The starting design is an 83-residue minibinder whose three helices meet a helical, methionine-rich stretch of a DUF2383 domain-containing protein from Eubacteriales. Every structure and outcome here is computed, and none comes from a measurement.

The target sequence, possibly one domain of the protein: MVQNQNVQLLKELYEASHMGIEATNLVTPKVKDESLREEIERQRQTYKGLAVKTERMLAEAGETPDAESAMKKAMLWGSVQMNTLMDSSPTHIAEMMINGTTMGIVDMTKKLNQLDEADAGAKKLAEEFIRGQQKSIEILKQHLS

The starting binder: GLSERQKRRFMALFNAMMYHAGNFKDAEENGDPDAVIAMHRRNFKAKARGAIRFLERMLKTANPSQAKKLHFAIGIFEALLRL

A model of the two together, with the target as the first chain:
Amino acid sequence: MVQNQNVQLLKELYEASHMGIEATNLVTPKVKDESLREEIERQRQTYKGLAVKTERMLAEAGETPDAESAMKKAMLWGSVQMNTLMDSSPTHIAEMMINGTTMGIVDMTKKLNQLDEADAGAKKLAEEFIRGQQKSIEILKQHLS
Amino acid sequence: GLSERQKRRFMALFNAMMYHAGNFKDAEENGDPDAVIAMHRRNFKAKARGAIRFLERMLKTANPSQAKKLHFAIGIFEALLRL
Repeated sequence: MVQNQNVQLLKELYEASHMGIEATNLVTPKVKDESLREEIERQRQTYKGLAVKTERMLAEAGETPDAESAMKKAMLWGSVQMNTLMDSSPTHIAEMMINGTTMGIVDMTKKLNQLDEADAGAKKLAEEFIRGQQKSIEILKQHLS
Repeated sequence: GLSERQKRRFMALFNAMMYHAGNFKDAEENGDPDAVIAMHRRNFKAKARGAIRFLERMLKTANPSQAKKLHFAIGIFEALLRL
């Protein structure tokens, strides 16, 4: 059965938010700089808020979120481990996070454009996700030295 | 630590494996035929195994600090091989 675009966009948002929670969880033990750690915690709380909103909207539509892909989680885990193995300085971690956040913006922007018949509420939440990712990049840039 | 050439080779091997892992993931999500899914899975695992062989050769001349990083990297590829 083909899911409507609103449900599809909400499921993509749920997955993106949870991948963000996972990414911040994986990076936190690598960070020694207090101000960078505070930014990562701020990002985690933002992702948690979006996940709660998205899950609620799915429930209102009679849907549940899809399980997170084990493959995607393993790829994220491996990427963080491999990148921080070489250099775990705050500058490098910020750079890694900027790159991952940029990919998140690109991916969600493509979904938003593809699912243009989704409800205004879901679209607004996707735009909120993108804006939050943009804000994260601007703050992370301050840690590039 | 590892030399810049070793780091570049490392990341190249990891990125090649991740490219094929992405193809495997996409094939599963798209519901591609089992043979196509299996091909992509074989490709990414072949890259992971090749990366392990490369790292094992580097271990033969590694100092203790380098060896610790190399074993950790091998562990990452081995974990991904179990997918």

The binder's first helix lies along the target from Met86, past Met82 and Met75, to Met71, with binder Glu29 forming a salt bridge to target Lys72. The second helix sets Phe44 against target Met71, while the third covers target Leu85, Met82, Gln81, Trp77 and Ala74. Each round alters the best design so far and is compared with it.

What happens with tyrosine in place of Lys7 and methionine in place of Phe77? Computed binding goes down sharply. In the starting binder, Lys7 rests on target Met86 and Phe77 on target Met82. The variant cannot be placed reliably on the target, so neither replacement can be singled out.

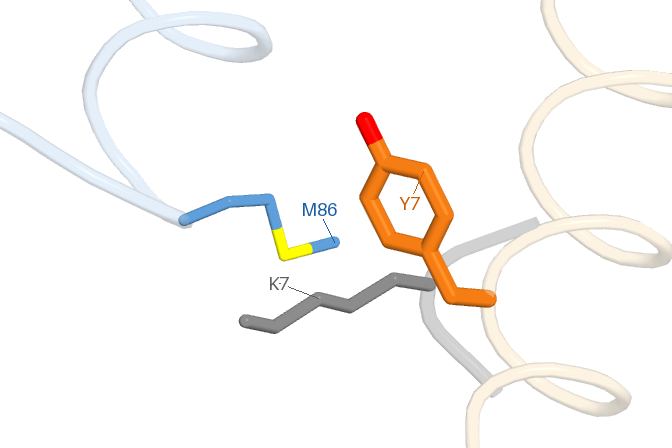
Tyrosine (orange) in place of Lys7 (gray), overlaid on the earlier pose, with target Met86 (blue). Here and below, any dashes link polar atoms that lie close in one sampled model; the description keeps to bonds found in a majority of the models.

How about leucine in place of Lys69 and tyrosine in place of Leu83? Predicted affinity is far lower. The original residues sit at opposite ends of the site, Lys69 against target Leu85 and the terminal Leu83 against target Met71 and Ala74. Tyrosine may be too bulky there, but without a dependable pose that is a guess.

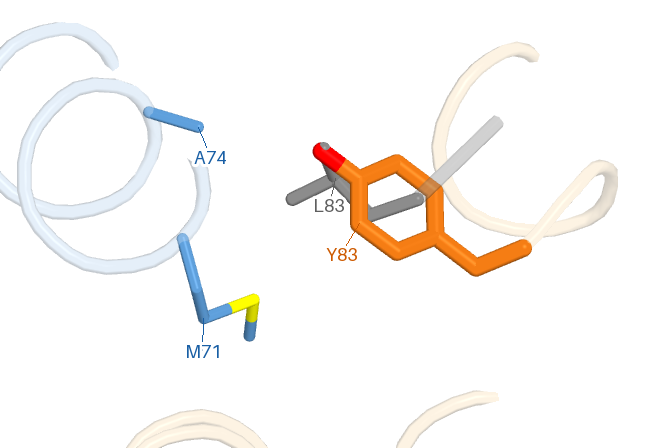
Tyrosine in place of Leu83, overlaid on the earlier pose, with target Met71 and Ala74.

What does glutamine in place of Phe72 do? The modelled interface improves greatly, making this the best design so far. This third-helix position still touches target Leu85, while binder Lys69 gains a hydrogen bond to that leucine's backbone and binder Leu80 reaches target Trp77. A flexible, polar side chain may let the helix settle better than the rigid ring does. Gln72 is carried forward.

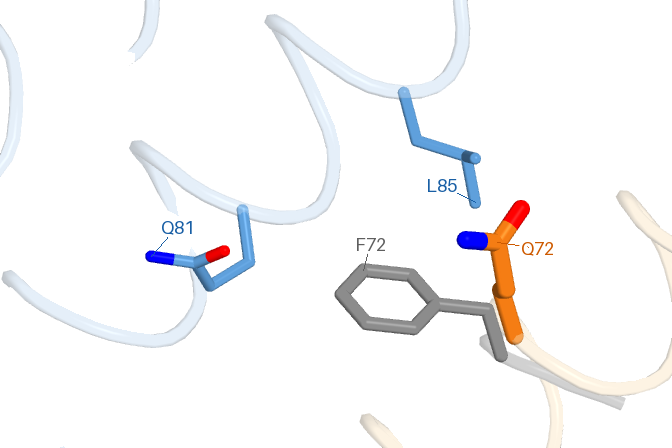
Glutamine in place of Phe72, with target Gln81 and Leu85.

And tyrosine in place of Ala21? Computed binding goes down steeply, and no convincing pose emerges. Ala21, on the first helix, lies directly against target Met75. A space that suits a methyl group probably cannot take an aromatic ring.

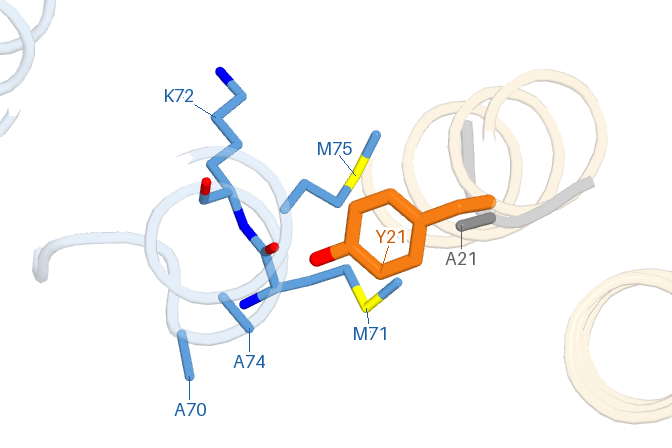
Tyrosine in place of Ala21, overlaid on the earlier pose, with target residues including Met71, Lys72 and Met75.

What comes of leucine in place of Met11 and serine in place of Phe14? The modelled interface deteriorates badly. Both positions are on the first helix. Met11 touches target Met86, whereas leucine only grazes Met82. Phe14 spans target Gly78, Ser79 and Met82, of which serine keeps just the last. Binder Met17 and Met18 pick up target Met82, but binder Leu80 loses Ala74. Glycine leaves a hollow on a helix surface, and uncovering the one at Gly78 plausibly contributes to the loss.

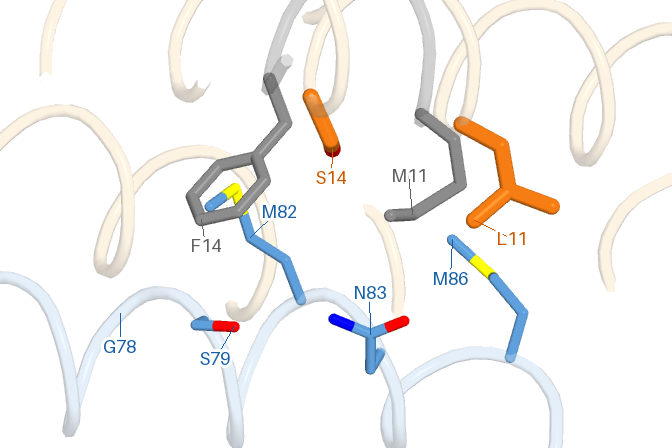
Serine in place of Phe14 and leucine in place of Met11, with target Gly78, Ser79, Met82, Asn83 and Met86.

How does the binder fare with tyrosine in place of Phe10 and serine in place of Lys69? Its predicted affinity is much lower. Tyrosine adds a hydroxyl to a ring that meets the nonpolar target Met86, and serine is probably too short to copy the lysine's hydrogen bond to target Leu85. Either could matter, as the variant's position is uncertain.

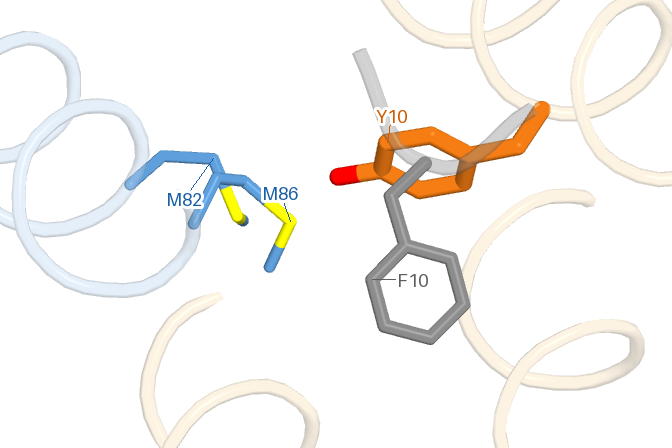
Tyrosine in place of Phe10, overlaid on the earlier pose, with target Met82 and Met86.

What about isoleucine in place of Met18 and valine in place of Leu80? Computed binding goes down. Isoleucine keeps the contact with target Met75, although binder Lys25 loses its own and sits near the like charge of target Lys72. On the third helix, Leu80 lies against target Ala74 and Trp77, while valine merely brushes Ala74 and Gly78. That shorter reach may be part of the cost, despite a new contact between binder Met11 and target Asn83.

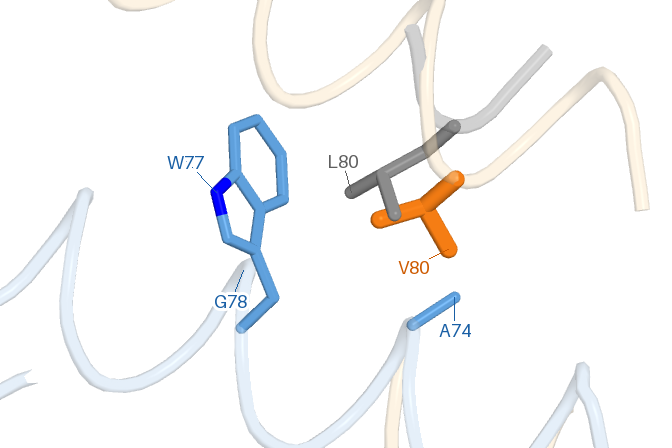
Valine in place of Leu80, with target Ala74, Trp77 and Gly78.

Where does a round with serine in place of Gln72 and leucine in place of Ile76 lead? To far lower predicted affinity. Serine still meets target Leu85, and leucine meets target Trp77, Gln81 and Met82 just as isoleucine does. The contacts do not explain this drop.

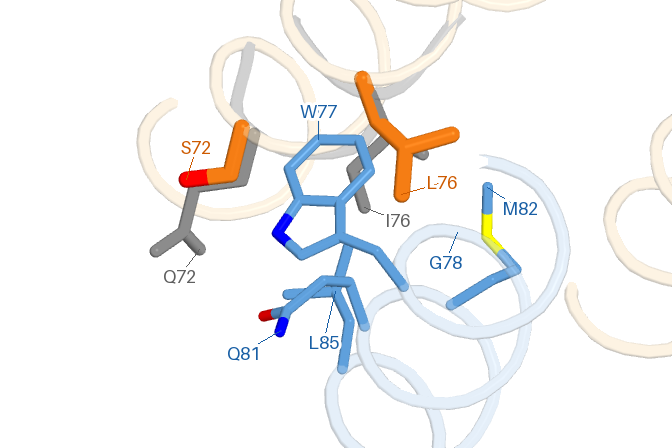
Leucine in place of Ile76 and serine in place of Gln72, with target Trp77, Gly78, Gln81, Met82 and Leu85.

What follows from leucine in place of Phe44 and proline in place of Phe77? The modelled interface deteriorates severely, leaving no trustworthy pose. The two rings lean on target Met71 and Met82, respectively. Besides their removal, proline lacks the backbone hydrogen that helical bonding needs, so it may distort the third helix.

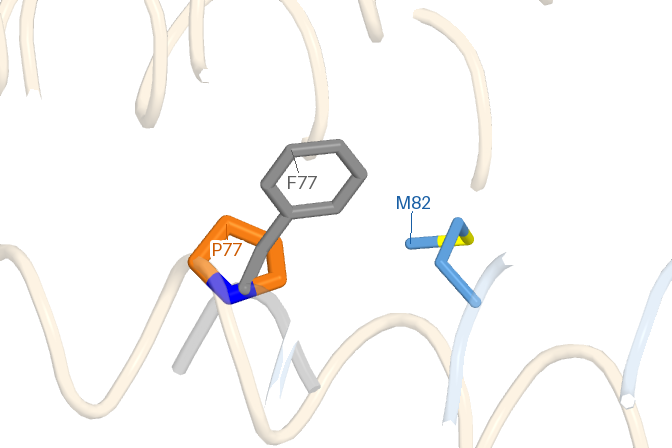
Proline in place of Phe77, overlaid on the earlier pose, with target Met82.

How do leucine in place of Phe14 and arginine in place of Lys25 compare? Computed binding goes down a long way. Arginine retains the lysine's charge and its contacts with target Met71, Lys72 and Met75. Leucine holds target Met82 but gives up Gly78 and Ser79, though binder Leu80 now touches Gly78. The echo of serine at position 14 suggests that the broad ring matters, but neither round changes it alone.

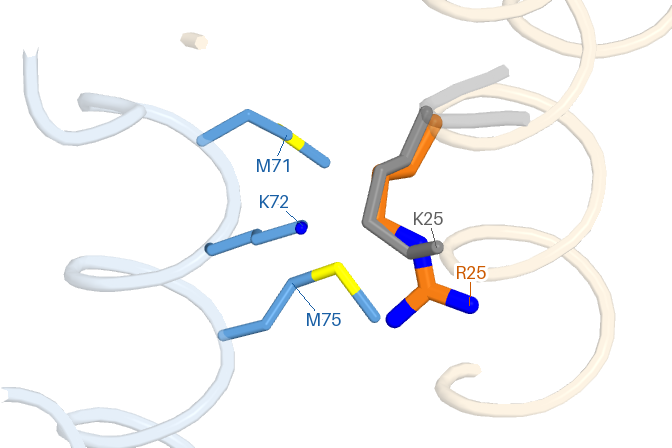
Arginine in place of Lys25, with target Met71, Lys72 and Met75.

What is the effect of glycine in place of Lys7 and methionine in place of Ala21? Predicted affinity is much lower, and the binder has no clear placement. Glycine removes the side chain resting on target Met86 and may loosen the first helix. Methionine could crowd target Met75, as suspected for tyrosine at that position.

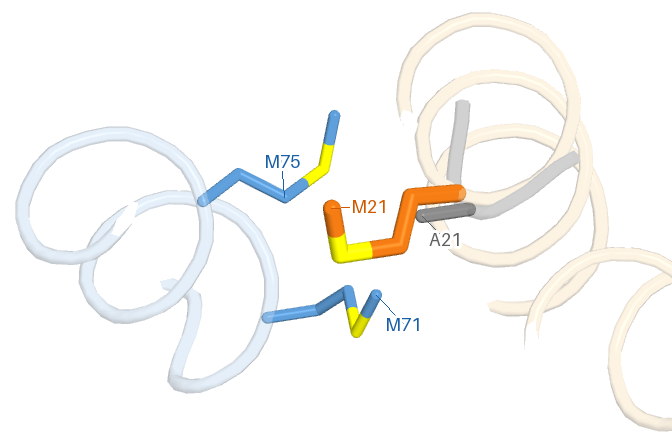
Methionine in place of Ala21, overlaid on the earlier pose, with target Met71 and Met75.

What about methionine in place of Phe10 and phenylalanine in place of Leu80? Computed binding goes up, and both join Gln72 in the best design so far. Met10 keeps the contact with target Met86, although binder Leu2 loses it. Phe80 gives up target Trp77 but spreads across Met71, Ala74, Met75 and Gly78. A ring filling the space over the small alanine and glycine is a plausible explanation, though Met10 may share the credit.

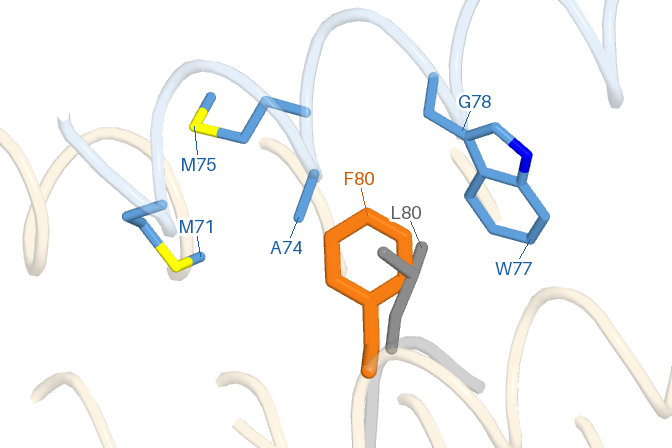
Phenylalanine in place of Leu80, with target Met71, Ala74, Met75, Trp77 and Gly78.

How does tyrosine in place of Phe44 turn out? Predicted affinity is about the same, so Phe44 stays. Either ring reaches from the second helix to target Met71, suggesting there is room for the hydroxyl. Binder Ala21 and Lys25 also gain contact with Met71, while binder Leu83 loses target Ala74.

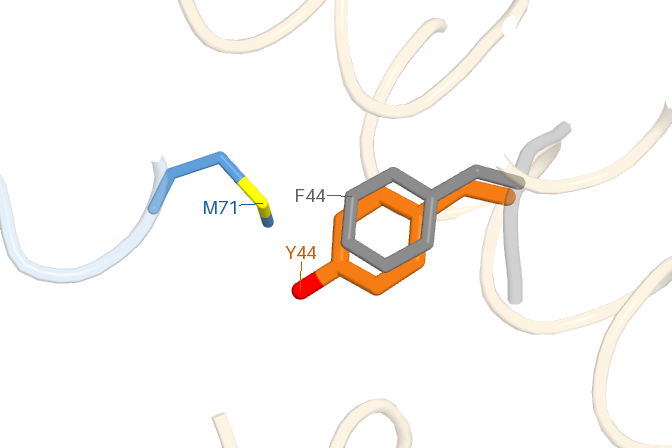
Tyrosine in place of Phe44, with target Met71.

And isoleucine in place of Met10 with valine in place of Leu83? Computed binding holds steady, and neither is kept. Isoleucine touches target Met82 as well as Met86, while the shorter valine keeps target Met71 but loses Ala74. Elsewhere, binder Leu2 and Ala73 gain target Met86 and Met82, respectively, and binder Phe80 slips off Met71. The gains and losses may cancel.

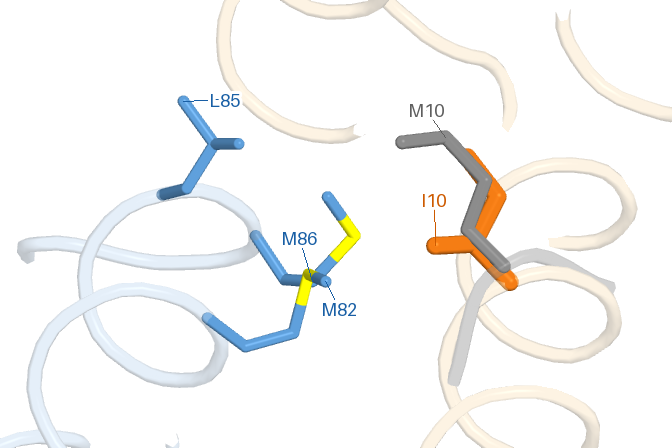
Isoleucine in place of Met10, with target Met82, Leu85 and Met86.

What does glutamine in place of Lys25 bring? The modelled interface is about as good as before, and Lys25 remains. Glutamine removes a positive charge beside target Lys72, makes a hydrogen bond to target Ser69 and trades target Met75 for Met71. This first-helix position seems to accept either long, polar side chain.

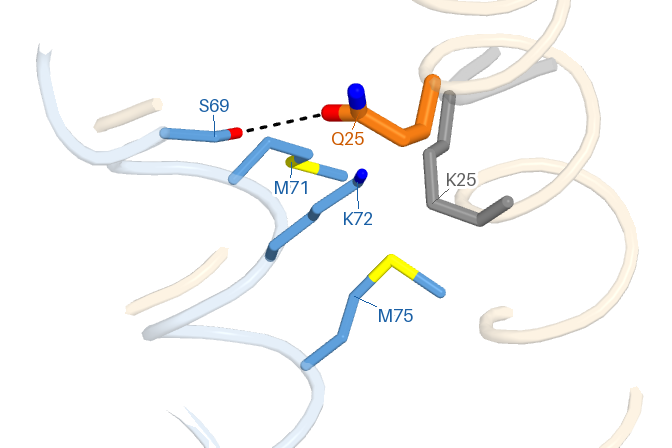
Glutamine in place of Lys25, with target Ser69, Met71, Lys72 and Met75.

What happens with proline in place of Phe24? Predicted affinity is lower. Phe24 rests on target Met71, while proline makes no lasting contact. Binder Lys25 also loses target Lys72 and Met75, and the salt bridge from binder Glu29 disappears. Proline probably disturbs this end of the first helix.

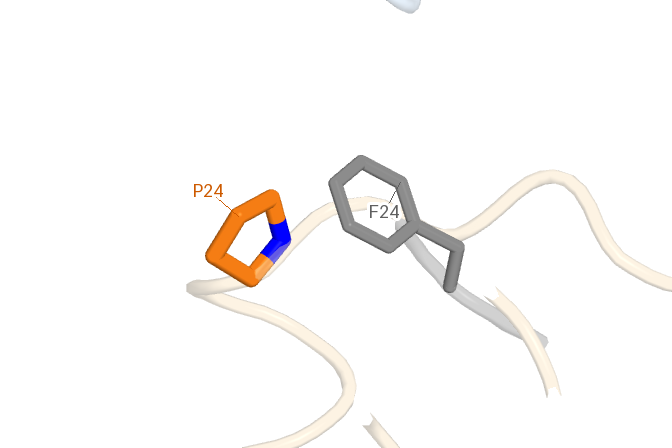
Proline in place of Phe24, with the earlier binder overlaid on the new pose.

How about isoleucine in place of Met10 and arginine in place of Met39? Computed binding is essentially unchanged, and neither is adopted. Isoleucine again adds target Met82 to Met86, with the same gains for binder Leu2 and Ala73. Neither residue at position 39, on the second helix, consistently touches the target, which may be why the new charge is tolerated.

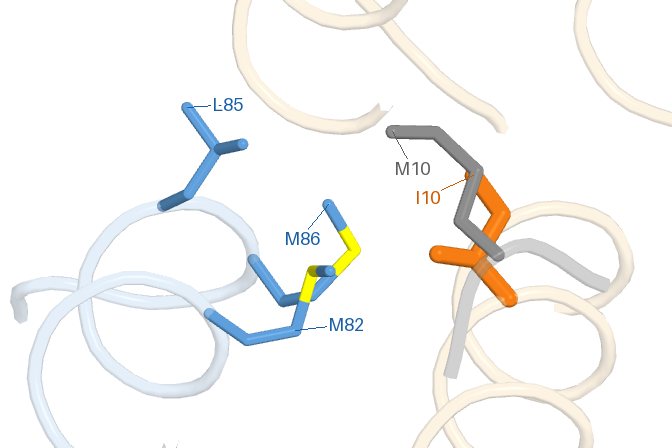
Isoleucine in place of Met10, with target Met82, Leu85 and Met86.

The best design overall has methionine in place of Phe10, glutamine in place of Phe72 and phenylalanine in place of Leu80. Its predicted affinity is far higher than the starting design's, and its interface is modelled with confidence.

Its sequence: GLSERQKRRMMALFNAMMYHAGNFKDAEENGDPDAVIAMHRRNFKAKARGAIRFLERMLKTANPSQAKKLHQAIGIFEAFLRL

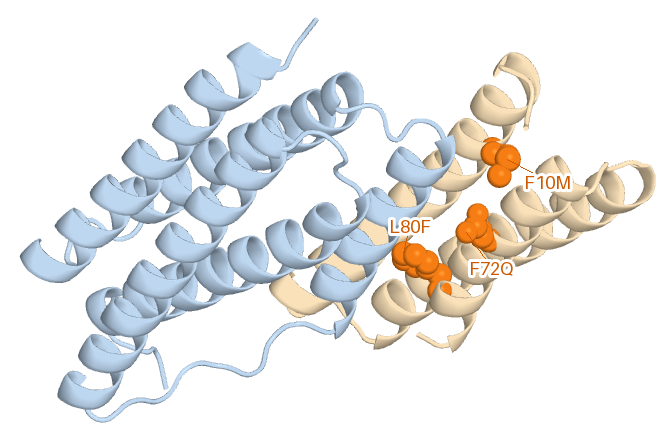
The whole final complex, with the target pale blue, the binder pale orange and the side chains that differ from the start as orange spheres.

The predictions favor a binder that covers target Met71, Met75, Met82 and Met86 with nonpolar side chains of fitting size. Broad rings at binder positions 14 and 80 appear to suit the surface around target Gly78 and Ala74, although that evidence comes from paired replacements. Binder position 21, facing target Met75, does best as a small alanine. Beside target Leu85, glutamine is strongly preferred to phenylalanine at binder position 72, with binder Lys69 bonding to the target backbone. Binder Lys7, Ile76 and Phe77 seem worth keeping, though none is varied alone.

There is more freedom at binder position 10 (methionine or isoleucine), 25 (lysine or glutamine), 44 (phenylalanine or tyrosine) and 83 (leucine or valine). The predictions argue against bulk at position 21, smaller side chains at 14 and 80, and proline in the helices that face the target.